Substitutions in a minibinder against a Micrococcaceae tail assembly chaperone

The target was a tail assembly chaperone from Micrococcaceae.

Target sequence: MPVSKSRKGGRSTKKQYSFVKFEFEGFNDPFELPSFEQMPIGIIEAMEKGNISKIVGWLDSAGVDKSTLDDFRELSQEEVMPFTEAWGNGQPVGLGNSES

Starting binder sequence: MSEEEKEKEREEAREKVLERLEEFLATGSYRNRKKVLQFMFQVVFLFNDVGLDDDISYVVRYVLRLYFNQ

Computed backbone of the complex, before any changes:
């Protein structure tokens, strides 16, 4: 069936992510990231394919600032396990972490 | 990185994943969504520079099936 152009697609409003904050050994500033459980299905699929760049893209689109993303990219392989533990136990920052 | 260096790194990463997988299964960690996601992050980071092979890709898909079937 030919698809009409009736479908707009996408979210009707920008998704608001709940952020958590945690410190991690070896970095000068705390990390503020979307809580782990909010990861979209598309990013879970990217992990199945081993595509780390999609994970970084998600964090960027969720509003993680550039300096935090730069720190995230510096993680070594041995740091990944403790980092994800800290991320999962981070302190909630509050909804709508876009206050400015 | 040379192909020899990539293959050696891949073999080391495979060994780590299989060891981690054994513990992951034995402790029942596949029942915990956070631990499943942590395992997948570990695999993605370990293979970031060298790429997944077919056996590790199967492991990742198996763990994802555990994640979606809870």
């Amino acid at each position: 069936m030919p698809v009409s152009k009736s479908r707009k697609g996408g979210r009707s409003t920008k998704k608001q992510y709940s952020f958590v904050k945690f410190e991690f050994e070896g970095f000068n500033d705390p990390f503020e990231l979307p809580s782990f459980e909010q990861m979209p299905i598309g990013i879970i699929e990217a992990m199945e394919k081993g595509n780390i760049s999609k994970i970084v893209g998600w964090l960027d689109s969720a509003g993680v600032d550039k300096s935090t993303l730069d720190d995230f990219r510096e993680l070594s392989q041995e740091e990944v396990m403790p980092f994800t533990e800290a991320w999962g136990n981070g302190q909630p920052v509050g909804l709508g972490n876009s206050e400015s | 990185m040379s192909e020899e260096e990539k293959e050696k790194e891949r073999e080391e990463a495979r060994e780590k994943v299989l060891e981690r997988l054994e513990e992951f299964l034995a402790t029942g960690s596949y029942r915990n969504r956070k631990k499943v996601l942590q395992f997948m992050f570990q695999v993605v980071f370990l293979f970031n520079d060298v790429g997944l092979d077919d056996d590790i890709s199967y492991v990742v898909r198996y763990v994802l099936r555990l994640y979606f079937n809870q």

Every structure and binding outcome described here came from computation, not measurement.

The first mutant, L37I in the binder's second helix, probably made no real difference to affinity. Neither it nor the starting design could be placed reliably on the target, so contacts offered no explanation. The starting design was retained.

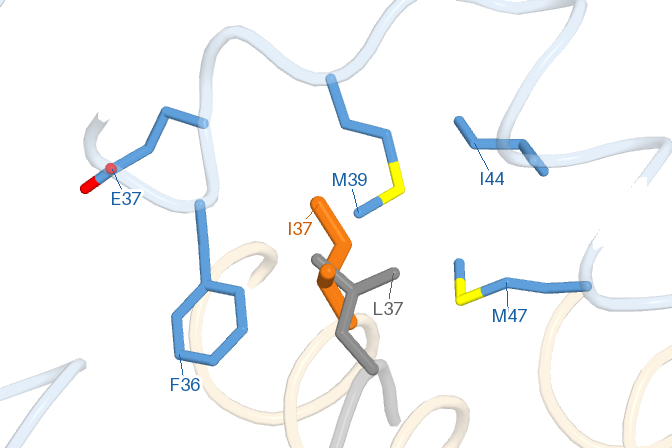
L37I near target F36, M39 and I44, with the old side chain gray, the new one orange and target residues blue. Only one of the repeated predictions is pictured each time, with dashes for its possible hydrogen bonds; only those that persist from model to model count as bonds in the text.

For L46T, further along helix 2, the predicted outcome was unchanged affinity. The binding mode remained uncertain with the smaller, more polar threonine, and the substitution was not kept.

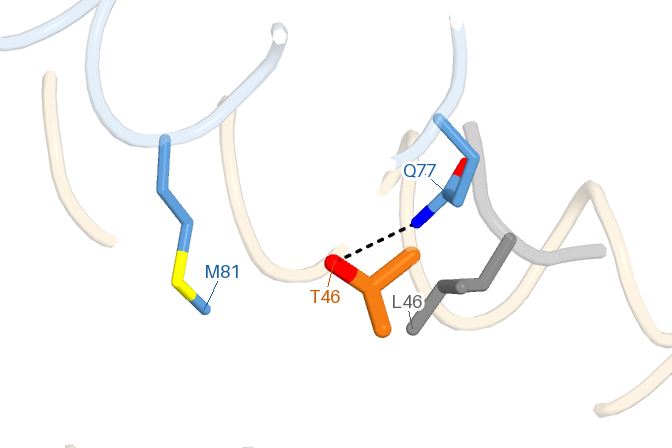
L46T with target Q77 and M81.

After M40R in helix 2 and V60K in helix 3, the modelled interface was less stable. Both put positive charges in place of hydrophobic side chains, but without a trustworthy complex the loss could not be traced to either. Both were dropped.

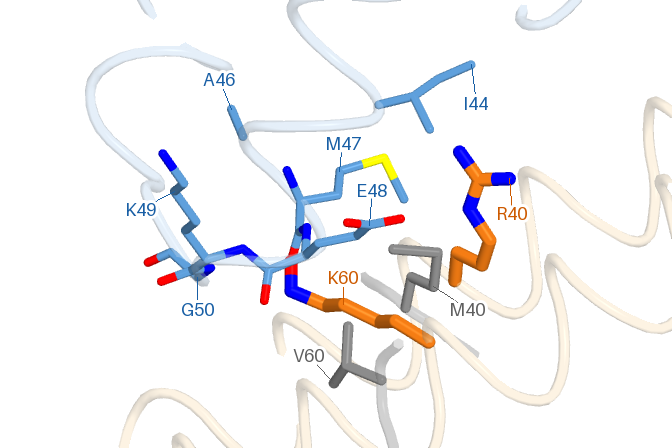
M40R and V60K with target I44, M47, E48 and K49.

Once R20E was made in helix 1, the computed interaction stayed about as it was. The charge reversal left the binder's placement unresolved and was not carried forward.

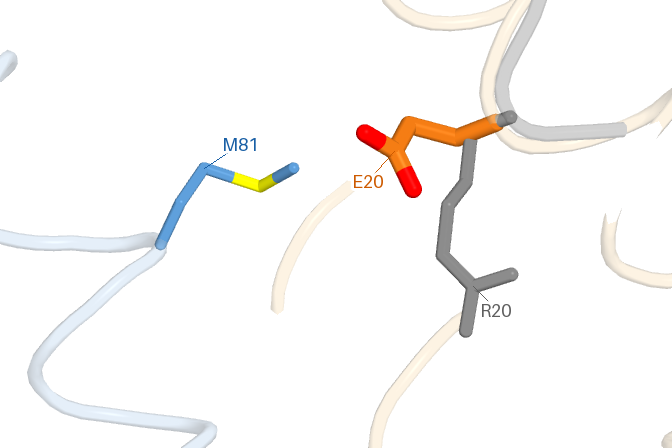
R20E near target M81, with the old binder laid onto the new pose.

With Q38R and M40I together in helix 2, the binder was predicted to bind more loosely. No dependable contacts were available to explain this, and the starting design remained the best design so far.

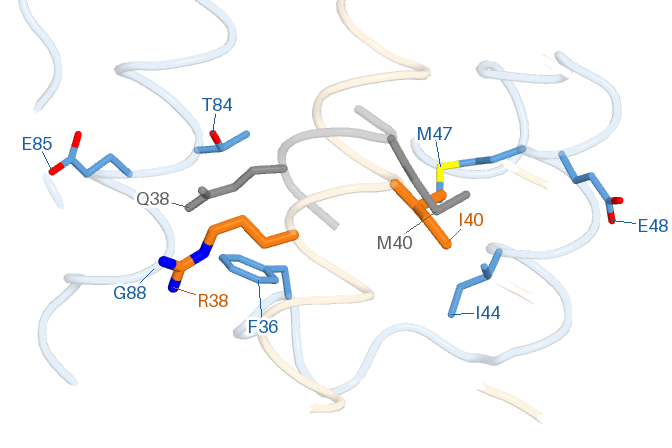
Q38R and M40I with target F36, M47, T84 and E85.

The Q38M substitution greatly boosted predicted affinity. Where the glutamine version had no settled position, the methionine lay against the target's F36, T84, E85 and G88. Methionine is similar to glutamine in length but lacks its polar amide, so it was probably easier to bury beside an aromatic ring. This mutant became the best design so far.

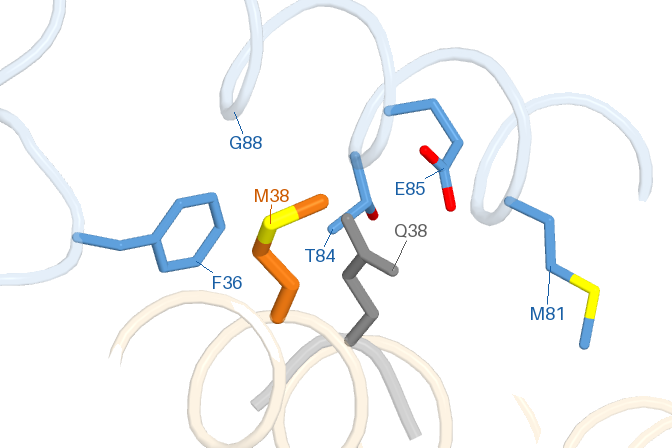
Q38M with target F36, T84, E85 and G88.

Adding E12K in helix 1 and Q42E in helix 2 gave a predicted gain in affinity. Binder position 12 had no consistent target contact in either form. Binder Q42 had touched the target's M81 and T84 and hydrogen-bonded to the M81 backbone; glutamate kept the packing without that bond, while binder F41 gained contact with target T84. These changes did not clearly explain the gain, and neither substitution was tested alone. Both were carried forward.

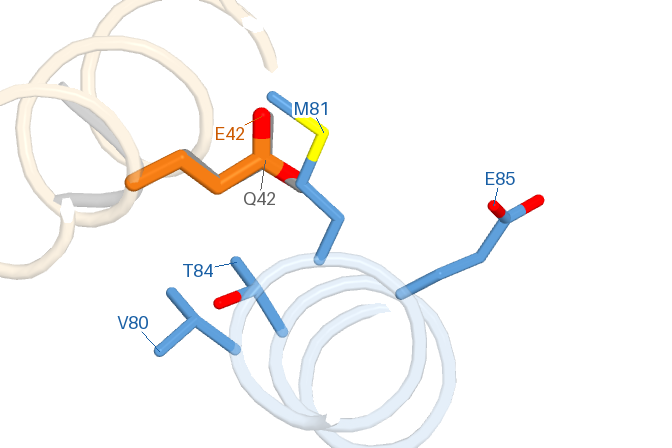
Q42E with target V80, M81, T84 and E85.

For K16M in helix 1 with L37Y in helix 2, the predicted outcome was a large loss of affinity. Binder position 16 still met target M81, and position 37 still met target F36, M39 and I44. However, binder R33 and S57 lost their hydrogen bonds to the backbones of target E37 and E48, respectively. The bulkier tyrosine may have shifted the binder, although this pair alone could not establish that. Neither substitution was kept.

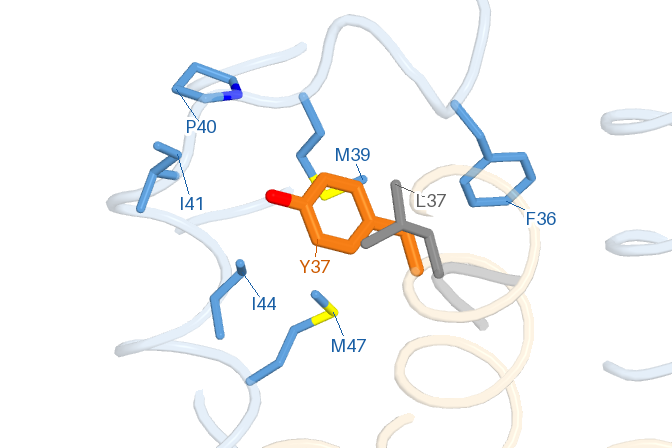
L37Y with target F36, M39, I44 and M47.

The modelled interface after V44A and F47L, both in helix 2, was far less stable. Binder V44 had reached the target's M47, G50 and I52, whereas alanine reached only M47. Binder position 47 made no lasting contact before or after. Binder E42, F45 and L46 also lost contact with target T84, I55 and M81, respectively, suggesting a wider loosening along the helix. The pair was discarded.

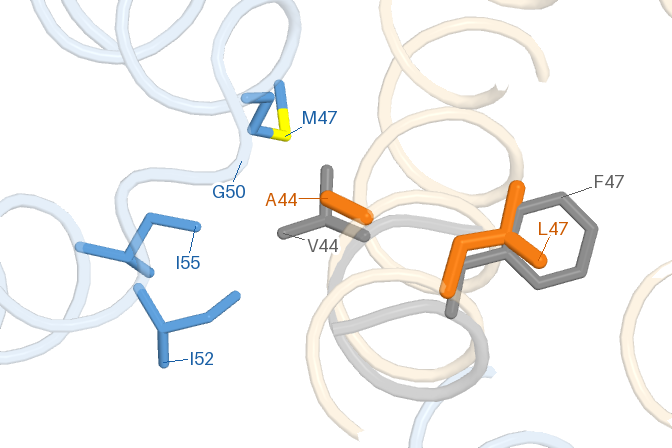
V44A and F47L with target M47, G50, I52 and I55.

Once F45M was made in helix 2, the predicted interaction was strengthened. Phenylalanine had touched the target's I52, I55, F72 and V80, while methionine retained I52 and V80. Extra contact therefore did not account for the gain; a flexible side chain may simply have fitted this hydrophobic patch with less strain than a rigid ring. F45M joined the best design so far.

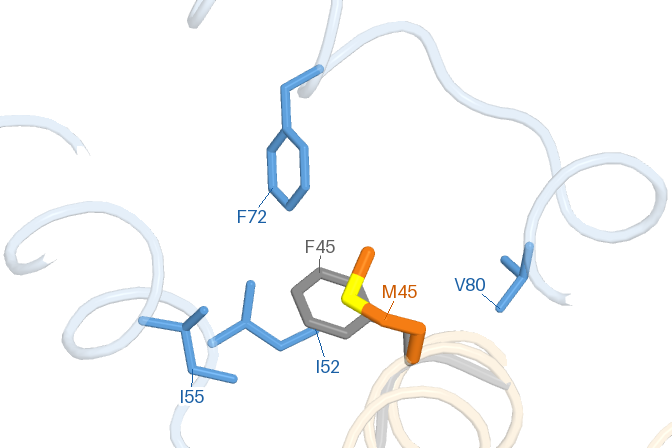
F45M with target I52, I55, F72 and V80.

With V44A alone, the binder was expected to hold the target more loosely. Alanine again kept target M47 but gave up G50 and I52. Binder N48 and D49 lost their hydrogen bonds to target G50 and Q77, and binder L46 parted from target M81. New packing by binder M40, F41 and M45 did not compensate. Valine's branched side chain appeared to fill space that alanine could not, and it was retained.

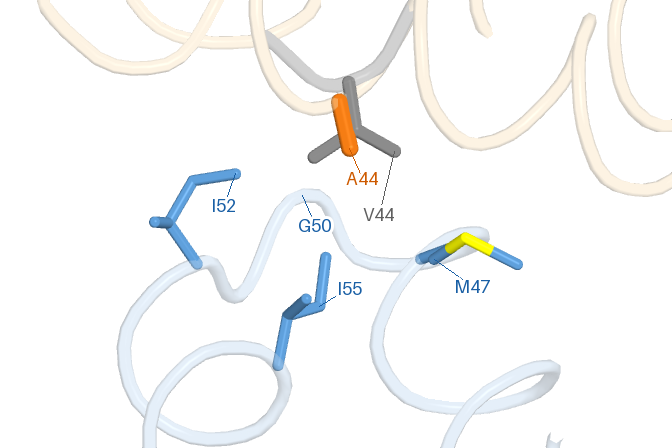
V44A with target M47, G50, I52 and I55.

The M38V substitution in helix 2 severely compromised predicted affinity. Valine still touched the target's F36 and T84 but fell short of G88. Binder L37, E42 and V44 also lost some packing, although F41 gained target M47. Since glutamine had also fared poorly here, the position seemed to need both length and nonpolar character. Methionine stayed.

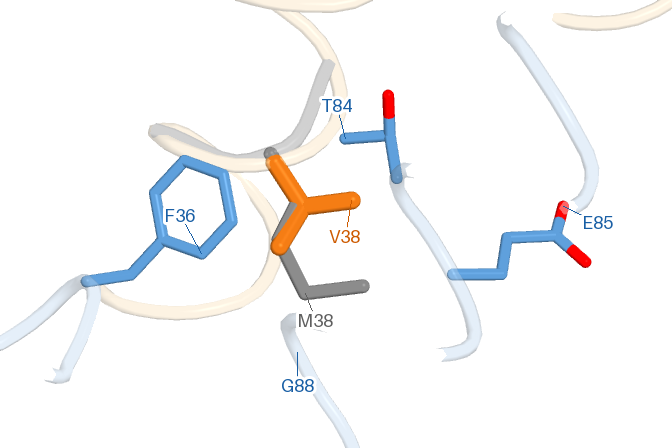
M38V with target F36, T84, E85 and G88.

S57R, in helix 3, probably made no real difference to computed affinity. Serine had hydrogen-bonded to the backbone of target E48, whereas arginine rested against that residue without forming a salt bridge. Binder V44 also lost contact with target I52. The new packing may have offset these losses, and the substitution was not adopted.

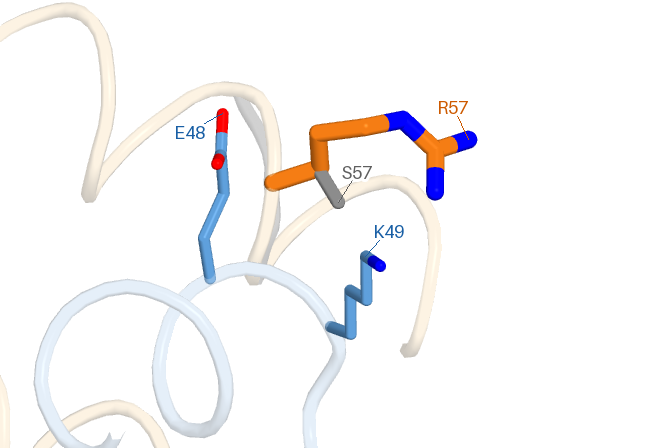
S57R with target E48 and K49.

For M40L in helix 2, the predicted outcome was a large drop in affinity. Both side chains touched target M47, so the direct contact did not explain it. Binder N48 lost its hydrogen bond to the target's G50 backbone, and binder D49 and I56 lost packing against target Q77 and G50, while binder L64 gained target I44. Branched leucine may have seated the helices differently from unbranched methionine, which was kept.

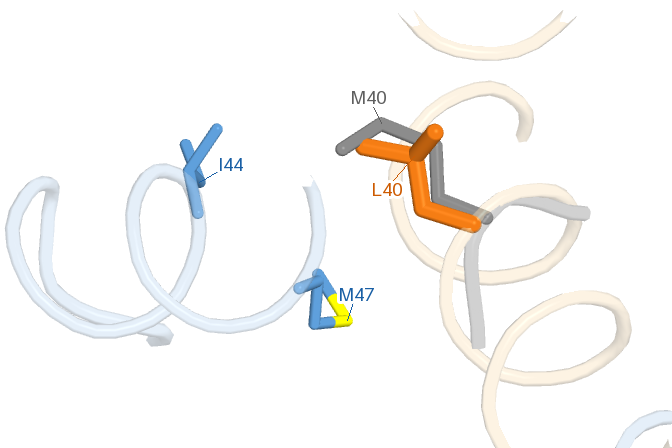
M40L with target I44 and M47.

After K16M alone in helix 1, the modelled interface was about as stable as before. Lysine had only grazed the target's Q77, E78 and M81. Methionine settled against Q77 and M81, but binder L46 and D49 lost their hydrogen bonds to target Q77, and D49 its packing there too. This apparently even trade was not kept. It pointed to L37Y as the likelier cause of the earlier paired loss, although that design had lacked F45M.

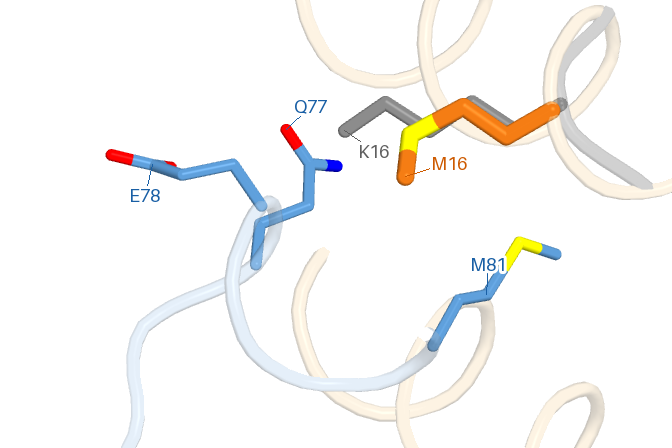
K16M with target Q77, E78 and M81.

Once R61K was made in helix 3, the predicted interaction was undermined. Lysine still touched target E48 but did not reproduce arginine's salt bridge, and binder S57 lost its hydrogen bond to the same residue's backbone. Positive charge alone seemed insufficient, perhaps because arginine's longer reach and broad guanidinium group suited the carboxylate better. Arginine was retained.

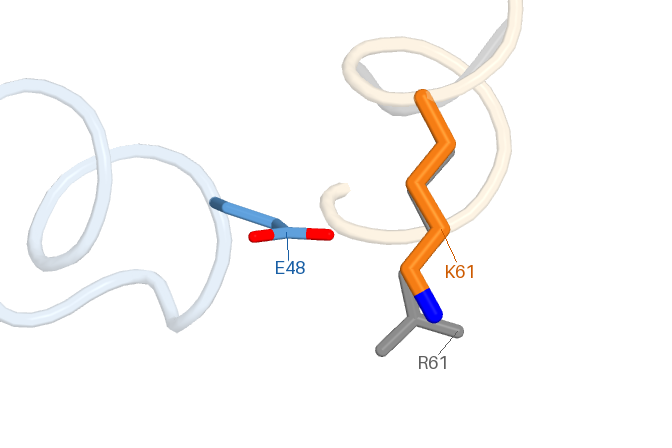
R61K with target E48.

With K34R and L37Q in helix 2, the binder was predicted to bind far more loosely. Binder R34 kept the hydrogen bond to the target's G88 backbone but lost lysine's packing there and its salt bridge with target E37. Binder Q37 kept target F36 and M39 but lost I44, and binder E42 parted from target V80. Either the broken charge pair or a polar amide in a hydrophobic patch could have been responsible. Both substitutions were dropped.

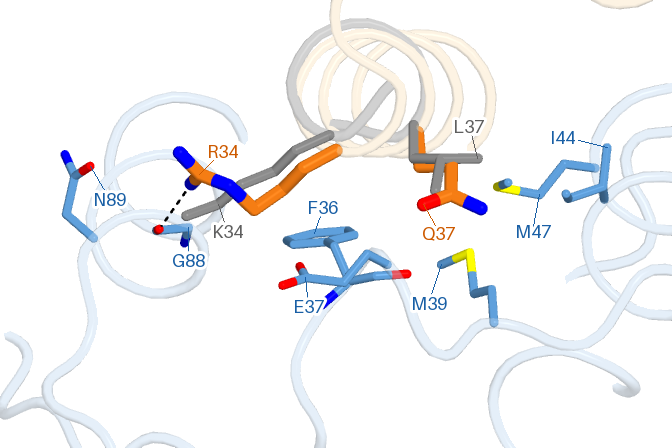
K34R and L37Q with target F36, E37, M39, I44 and G88.

The combination of L37Y and F47L in helix 2 compromised predicted affinity. Tyrosine kept leucine's contacts with target F36, M39 and I44 and added E37, while binder position 47 again had no consistent contact. Binder M40 gained target I44, but binder E42 lost target V80 and binder D49 lost its hydrogen bond to target Q77. The ring may have been too bulky for the site, though L37Y was never tested alone. The pair was not kept.

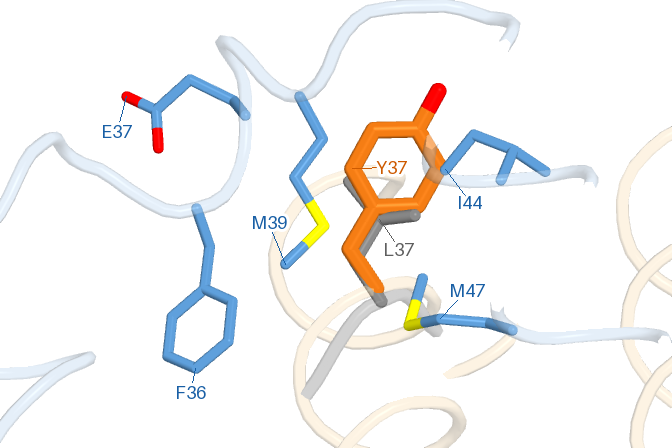
L37Y with target F36, E37, M39 and I44.

The best design overall carried E12K, Q38M, Q42E and F45M. It was predicted to bind far better than the starting design, with a confidently modelled interface.

Final binder sequence: MSEEEKEKEREKAREKVLERLEEFLATGSYRNRKKVLMFMFEVVMLFNDVGLDDDISYVVRYVLRLYFNQ

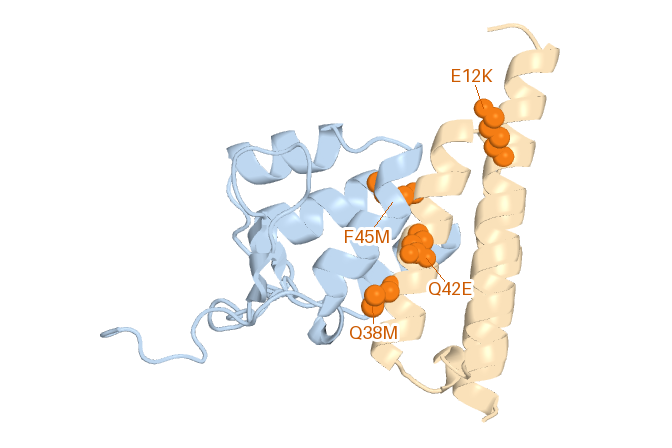
The final complex, with the target pale blue, the binder pale orange and side chains that differ from the start as orange spheres.

Taken together, the predictions favored a hydrophobic face on binder helix 2 with closely matched side-chain shapes. The clearest preference was for long, nonpolar methionine at position 38, against target F36, T84 and G88. Methionine was also favored over phenylalanine at position 45, beside target I52 and V80, and over leucine at position 40, beside target M47. Valine at position 44 covered target M47, G50 and I52, and leucine at position 37 met target F36, M39 and I44. Binder F41, which was never varied, lay among target F36, I55, F72, T84 and W87.

Around this core, the favored design paired binder R61 with target E48 and binder K34 with target E37. Binder R33, K34, N48 and S57 hydrogen-bonded to the target backbone, while binder D49 and the L46 backbone bonded to target Q77. The predictions argued against shortening binder position 38 or 44, placing leucine at 40, or exchanging arginine for lysine at 61. Less certainly, because the evidence came from paired substitutions, they also argued against a bulky or polar side chain at position 37.